# Nanobody mutations at the interface with a BrnT family toxin

The target is a BrnT family toxin from Acetobacteraceae: MDIEWDEAKRRSNIAKHGLDFIDADLIFLGEHKIAQARTVSCEERWLATGMIHGLRAAVIFTMRGQTVRIISLRRSRHGE

The starting nanobody, numbered sequentially along its chain: QVQLQESGGGLVQAGGSLRLSCAASGRTLSTLTVAWFRQTPGKEREFVAAIRAGDDTPLYADSVKGRLTISRGNAKNTVSLQMNVLKPDDTAVYYCAARVASETSLKTYWGQGTQVTVSS

Structure prediction before any mutation:
């Protein structure tokens, strides 16, 4: 499973949340839960939650064929 | 591009040990996240272990915690998987995978696999 992102969004995500999209791979490689999020611009969004270095985190993504496209990466919220 | 070759598979009795090795050419592994997956016929590849780029943080699937150890052999450009207390359920083809980052992506390069067979 390949992963892609917009580089400007990666940099803004680091500035905003302190989390790098490269580290989202740790969520997908480890134990995680996936839930469907709202569709945006006719494209389904998904949320995966898991651990990045002991921090519970959530990655918001879409599927482009077999490739995961990352939209954002943040700390998990309560109930996620 | 990176080319990966697994080695160290074979037949072993339950309770035994094997050491798998993943050797790379075309690129060094020392700066890459490297993972091991395994696959039995008719199933999807299952994550086993990974060693993270940068800080070498290991990650293990729950099914193998306490029995497997992943490590780097930077002088030989390898990543190894020490497998102890092997069980028949560990029988699978084991694949090495390297994650190569660019500005916009992580791409996965796979080895050809090595068979591990654990007899009772």
């Amino acid at each position: 499973m390949d992963i892609e992102w917009d580089e400007a969004k990666r940099r803004s995500n680091i500035a905003k949340h302190g989390l790098d999209f490269i580290d989202a791979d740790l969520i997908f490689l480890g134990e995680h839960k996936i839930a469907q999020a709202r569709t945006v611009s006719c494209e389904e969004r998904w949320l995966a939650t898991g651990m990045i270095h002991g921090l519970r985190a959530a990655v918001i993504f879409t599927m482009r064929g077999q490739t995961v496209r990352i939209i954002s990466l943040r700390r998990s919220r309560h109930g996620e | 591009q990176v080319q990966l070759q697994e080695s160290g598979g074979g037949l072993v009795q339950a309770g035994g040990s094997l050491r798998l090795s993943c050797a790379a050419s075309g690129r060094t592994l020392s700066t890459l996240t490297v993972a091991w997956f395994r696959q039995t016929p008719g199933k999807e590849r299952e994550f086993v272990a990974a060693i993270r780029a940068g800080d070498d943080t290991p990650l293990y699937a729950d099914s193998v915690k306490g029995r497997l150890t992943i490590s780097r052999g930077n002088a030989k450009n390898t990543v190894s998987l020490q497998m102890n207390v092997l069980k028949p359920d560990d029988t699978a083809v084991y694949y090495c995978a390297a994650r190569v980052a660019s500005e916009t992506s992580l791409k996965t390069y796979w080895g050809q696999g090595t068979q591990v067979t654990v007899s009772s």

All structures and outcomes here are computed predictions, not measurements.

## CDR2, CDR3 and the target's N-terminal region

The first variant combines R52G in CDR2 with E103D and L106E in CDR3, and is predicted to reduce affinity sharply. In the starting design, our parent for now, Arg52 forms a salt bridge with target Asp23, Glu103 hydrogen-bonds through its backbone to target Trp5, and Leu106 rests against target Ile3, Trp5 and Asp25. The variant has no reliable pose. A carboxylate in that largely hydrophobic spot beside Asp25 is a plausible problem, though the mutations cannot be separated.

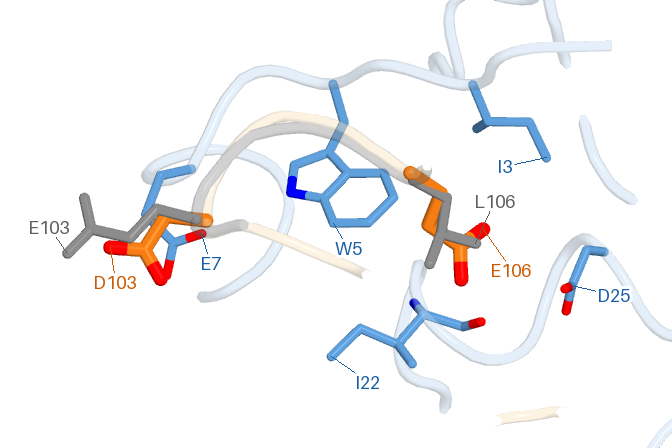
L106E and E103D near target Ile3, Trp5, Glu7, Ile22 and Asp25, with old side chains gray, new ones orange and target residues blue. In every panel, a dashed line is a polar contact in that particular model; a bond that most other predictions lack is treated as absent in the text.

T57H with L106W is predicted to bind far more weakly than the parent. Thr57 in CDR2 originally touches target His53, but again the model cannot place the nanobody confidently. Tryptophan may be too bulky for the site Leu106 fills, although His57 could also contribute.

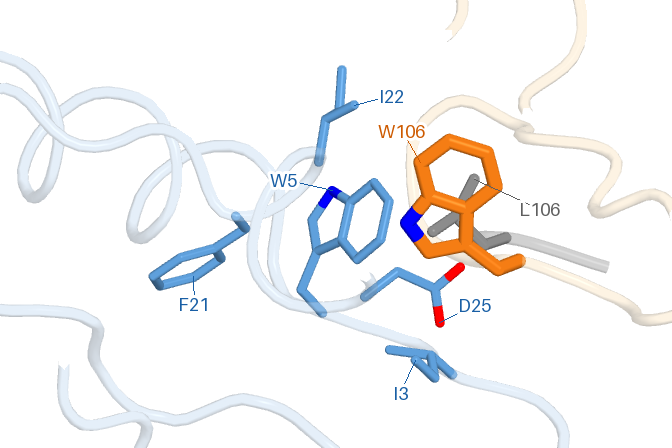
L106W with target Ile3, Trp5, Phe21, Ile22 and Asp25.

For A53R, E103T and L106I together, the model suggests higher affinity. Arg53 in CDR2 forms a salt bridge with target Asp23, where alanine had no stable contact. Thr103 keeps the backbone bond to target Trp5 and now touches Glu7, plausibly a more comfortable neighbor for threonine than for glutamate. Ile106 retains leucine's contacts, including a backbone hydrogen bond to target Ile3, and also reaches Ile22, as does the binder's Ala101. The credit is shared, and this variant becomes the parent.

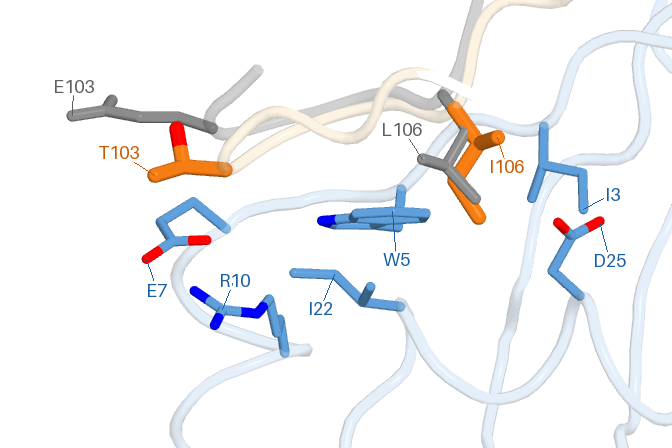
L106I and E103T with target Ile3, Trp5, Glu7, Arg10, Ile22 and Asp25.

With A101V and I106L, both in CDR3, the predicted interaction is weakened. Val101 still touches target Ile22, and Leu106 has the same partners as isoleucine, so the contacts do not explain the drop. The parent stays.

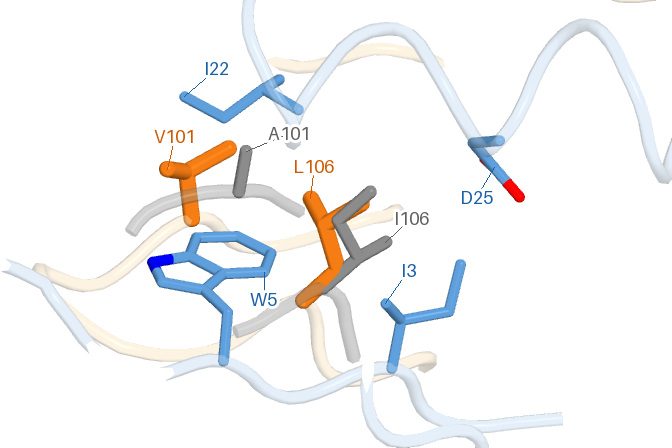
I106L and A101V with target Ile3, Trp5, Ile22 and Asp25.

## CDR1 and CDR3 around target Leu29 and Trp5

The modeled complex suggests that A35V in CDR1 leaves binding about the same. Alanine only grazes target Leu29, while valine sits against it. The binder's framework residues Phe37 and Phe47 already contact that leucine, so more packing may add little. Ala35 is kept.

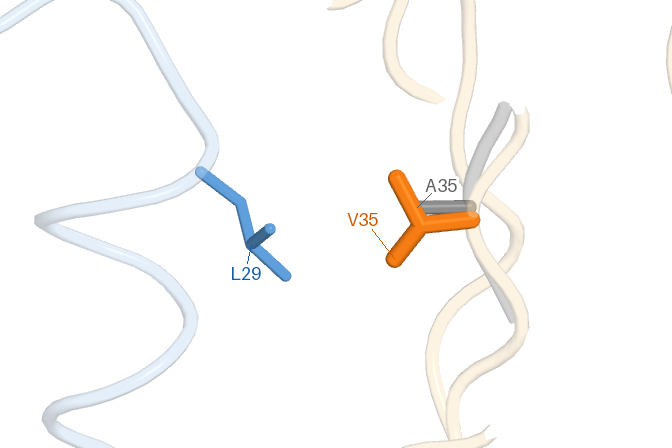
A35V beside target Leu29.

Next come S102F and T104L in CDR3, which appear in the model to impair binding severely. Ser102 brushes target Trp5 and Ile22, and the much larger phenylalanine manages only a glancing contact with Trp5. Leu104 keeps the backbone bond to Trp5 and meets target Glu7, while the binder's Thr103 loses its Glu7 contact. Large hydrophobic groups may disturb this stretch of loop, and neither is retained.

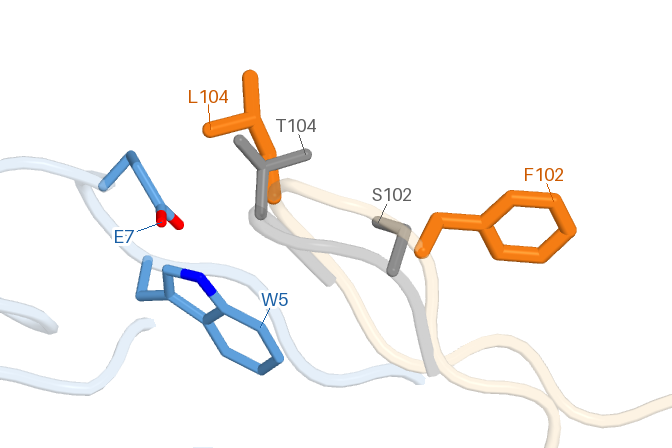
T104L and S102F with target Trp5 and Glu7.

S105G in CDR3 is predicted to be roughly affinity-neutral. Serine lies against target Glu4, whereas glycine only skims Ile3, Glu4 and Trp5. The serine side chain seems to contribute little, and the parent is unchanged.

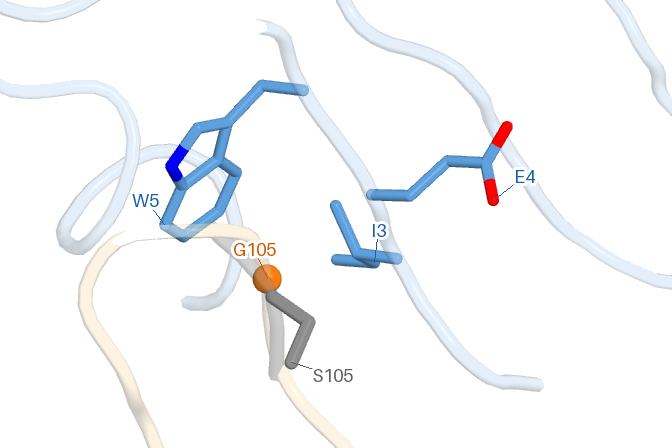
S105G with target Ile3, Glu4 and Trp5.

Pairing T33D in CDR1 with I106L gives weaker computed binding than the parent. Asp33 touches target Leu29 more fully than threonine does, but brings a negative charge near target Asp25. Leu106 keeps the same partners, while the binder's Lys107 loses contact with target Asp2. Repulsion is a reasonable suspect, yet both variants that restore leucine fare worse, so isoleucine's shape may matter too. Neither mutation is kept.

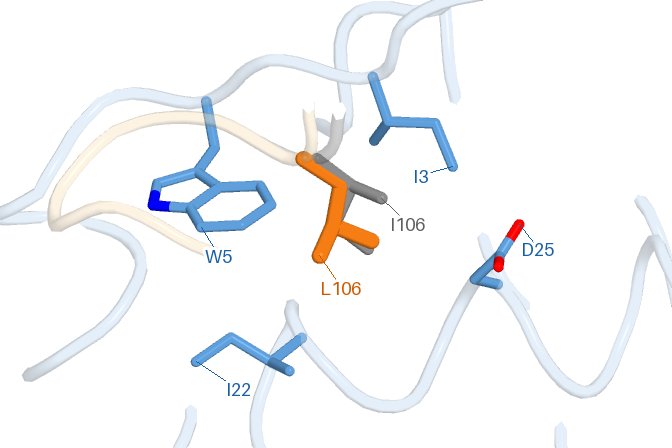
I106L with target Ile3, Trp5, Ile22 and Asp25.

## CDR2 and CDR3 along the target's Ile22–Asp25 stretch

The model suggests that R53L with I106T leaves affinity far lower, and it finds no dependable pose. Leucine cannot replace the salt bridge to target Asp23, and threonine puts a smaller, polar group against target Ile3, Trp5 and Ile22. Either could be responsible, and both are dropped.

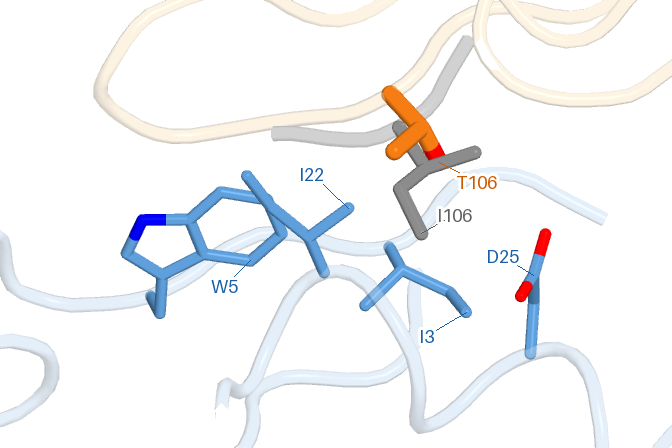
I106T with target Ile3, Trp5, Ile22 and Asp25.

In the R52A variant, the predicted interaction is strengthened. In the current parent, Arg52 touches target Leu26 and hydrogen-bonds to target His53, but no longer pairs with Asp23. Alanine keeps the Leu26 contact, and the binder's Asp55 takes over packing and hydrogen bonding with His53. Removing the long side chain probably lets CDR2 settle differently against the histidine. This single mutation is carried forward.

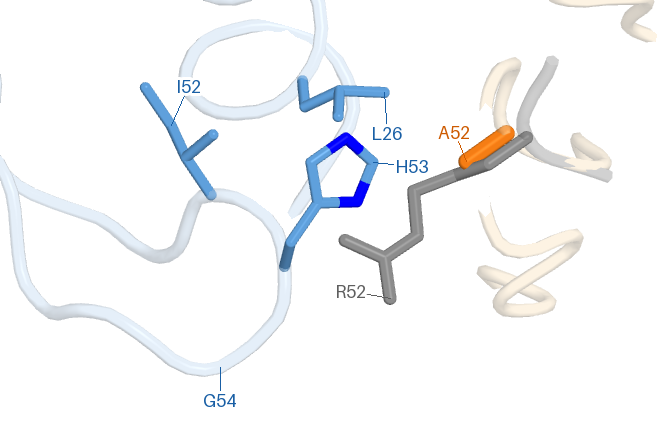
R52A with target Leu26, Ile52, His53 and Gly54.

R99K, S102R and T104N, all in CDR3, make no appreciable difference to modeled binding. Lys99 preserves the salt bridge with target Asp25 but loses arginine's hydrogen bond to the Met1 backbone. Arg102 hardly reaches target Trp5, while Asn104 adds packing to its backbone bond there. Elsewhere, the binder's Arg53 gains a salt bridge with target Asp20, and its Thr103 and Thr108 lose backbone bonds to target Trp5 and Asp2. Gains and losses may cancel, and the parent stands.

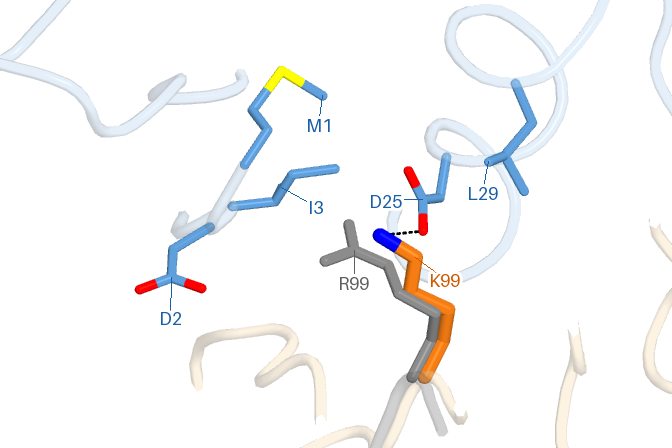
R99K with target Met1, Asp2, Ile3, Asp25 and Leu29.

The combination of R53G, D55Y and I106P appears to impair predicted binding heavily. The pose shifts, and none of the new residues holds a stable contact. Gone are the salt bridge to target Asp23, the hydrogen bond to target His53 and the backbone bonds to target Ile3 and Trp5. Proline has no backbone NH to donate, which probably disrupts pairing with the target's strand, though the CDR2 mutations may add to the damage. All are discarded.

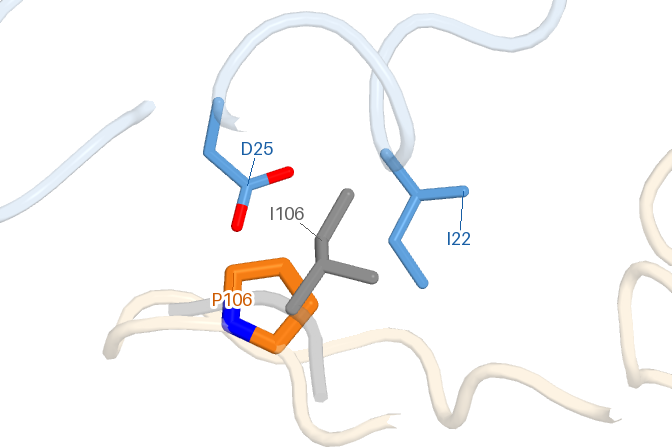
I106P with target Ile22 and Asp25, the old binder overlaid on the new pose.

Tried again, now with Ala52 in place, S105G is predicted to be about affinity-neutral. Glycine once more trades the contact with target Glu4 for faint ones along Ile3 to Trp5, supporting the idea that this side chain matters little. Serine stays.

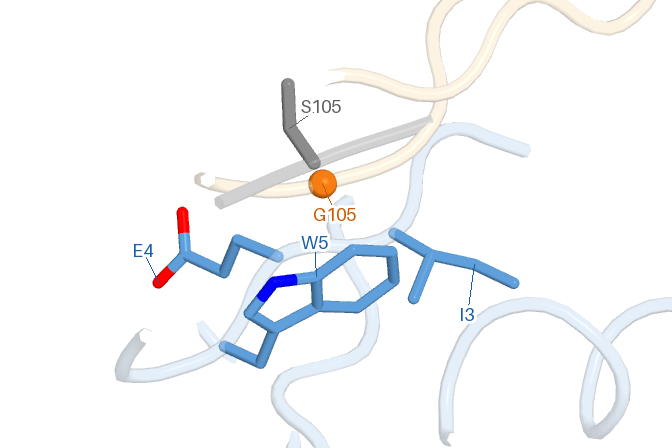
S105G beside target Ile3, Glu4 and Trp5.

## The target's His53 loop and Asp25

D55N with T57E, both in CDR2, is predicted to bind more strongly than the parent. Asn55 keeps the hydrogen bond to target His53, though not the packing, and Glu57 adds another where threonine no longer has a lasting contact. The binder's Thr108 also gains a hydrogen bond to target Asp2, while its Leu59 leaves target Leu29 and its Asp62 approaches the like-charged target Glu31. Glutamate's longer reach to the histidine plausibly helps outweigh those costs. The pair is adopted.

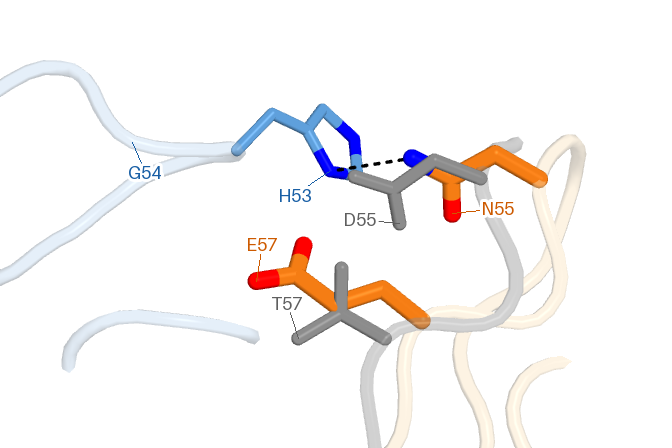
D55N and T57E with target His53 and Gly54.

For E57S with T104N, the model suggests much lower affinity. The short serine scarcely reaches target His53, and the binder's Thr108 loses its hydrogen bonds to target Asp2. Asn104 again bonds to and lies against target Trp5, and the binder's Arg53 picks up target Asp20. Since T104N is tolerated in an earlier combination, losing glutamate's hydrogen bond is the likelier cause, though it is not tested alone. The parent is retained.

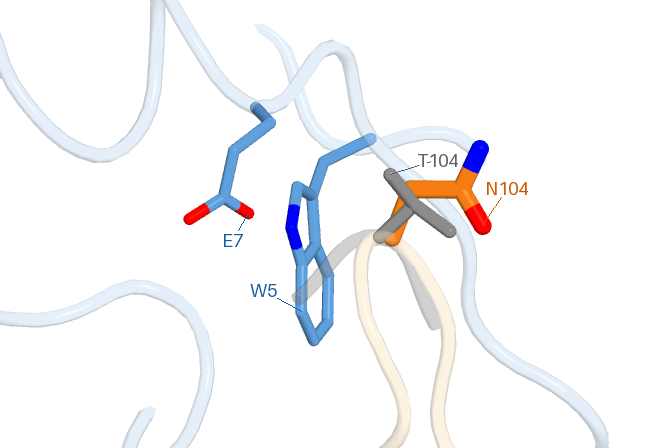
T104N with target Trp5 and Glu7.

With P58T in CDR2 and R99N in CDR3, the predicted interaction is strengthened. Neither residue at 58 makes a stable target contact. Asn99 gives up arginine's salt bridge with target Asp25 and its bond to Met1, instead packing and hydrogen-bonding against Asp25. The binder's Arg53 switches from target Asp23 to Asp25 and bonds to the Ile22 backbone, while Glu57 gains a bond to the backbone of target His53. Some contacts with target Asp2 are lost. A shorter residue at 99 may make room for Arg53, or replacing proline may relax CDR2. Both are kept.

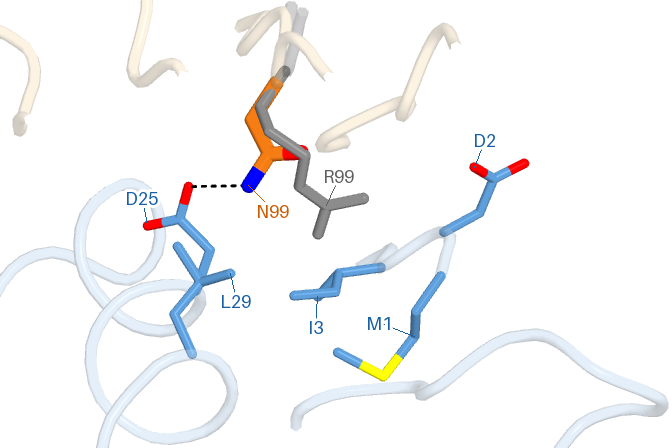
R99N with target Met1, Asp2, Ile3, Asp25 and Leu29.

## What this target wants from a binder

That last variant is the best overall, with a confidently modeled interface and far stronger predicted binding than the start. It carries R52A, A53R, D55N, T57E, P58T, R99N, E103T and L106I: QVQLQESGGGLVQAGGSLRLSCAASGRTLSTLTVAWFRQTPGKEREFVAAIARGNDETLYADSVKGRLTISRGNAKNTVSLQMNVLKPDDTAVYYCAANVASTTSIKTYWGQGTQVTVSS

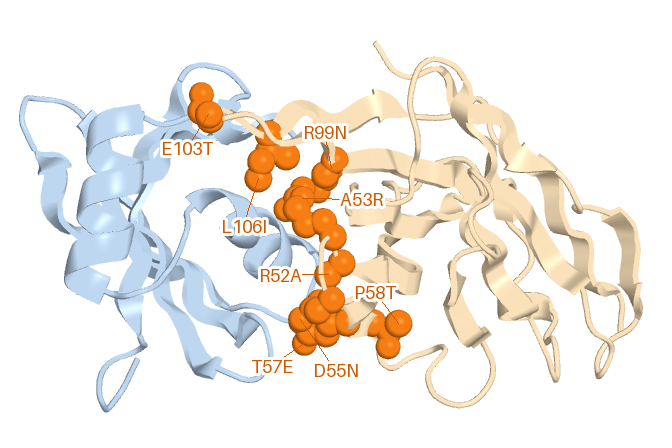
The final complex, with the target pale blue, the binder pale orange and side chains that differ from the start as orange spheres.

The predictions favor a CDR3 that hydrogen-bonds through its backbone to target Asp2, Ile3 and Trp5, using Thr103, Thr104, Ile106 and Thr108. Isoleucine at 106 fits against target Ile3, Trp5 and Ile22. Variants with leucine there fare worse, and those with glutamate, tryptophan, threonine or proline far worse, although always alongside other mutations.

In CDR2, the models prefer a small alanine at 52 against target Leu26, arginine at 53 for the acidic Asp23/Asp25 patch, and asparagine at 55 with glutamate at 57 to hydrogen-bond to target His53. In CDR3, neutral Asn99 suits target Asp25 when Arg53 supplies the charge. Framework Phe37 and Phe47 cover target Leu29 in both the starting and final designs, though neither is varied.

Extra bulk at binder position 35 and removal of the side chain at 105 change little. The predictions argue against placing acidic groups near target Asp25, combining large hydrophobic residues at 102 and 104, or shortening the side chain at 57 so that it falls short of target His53.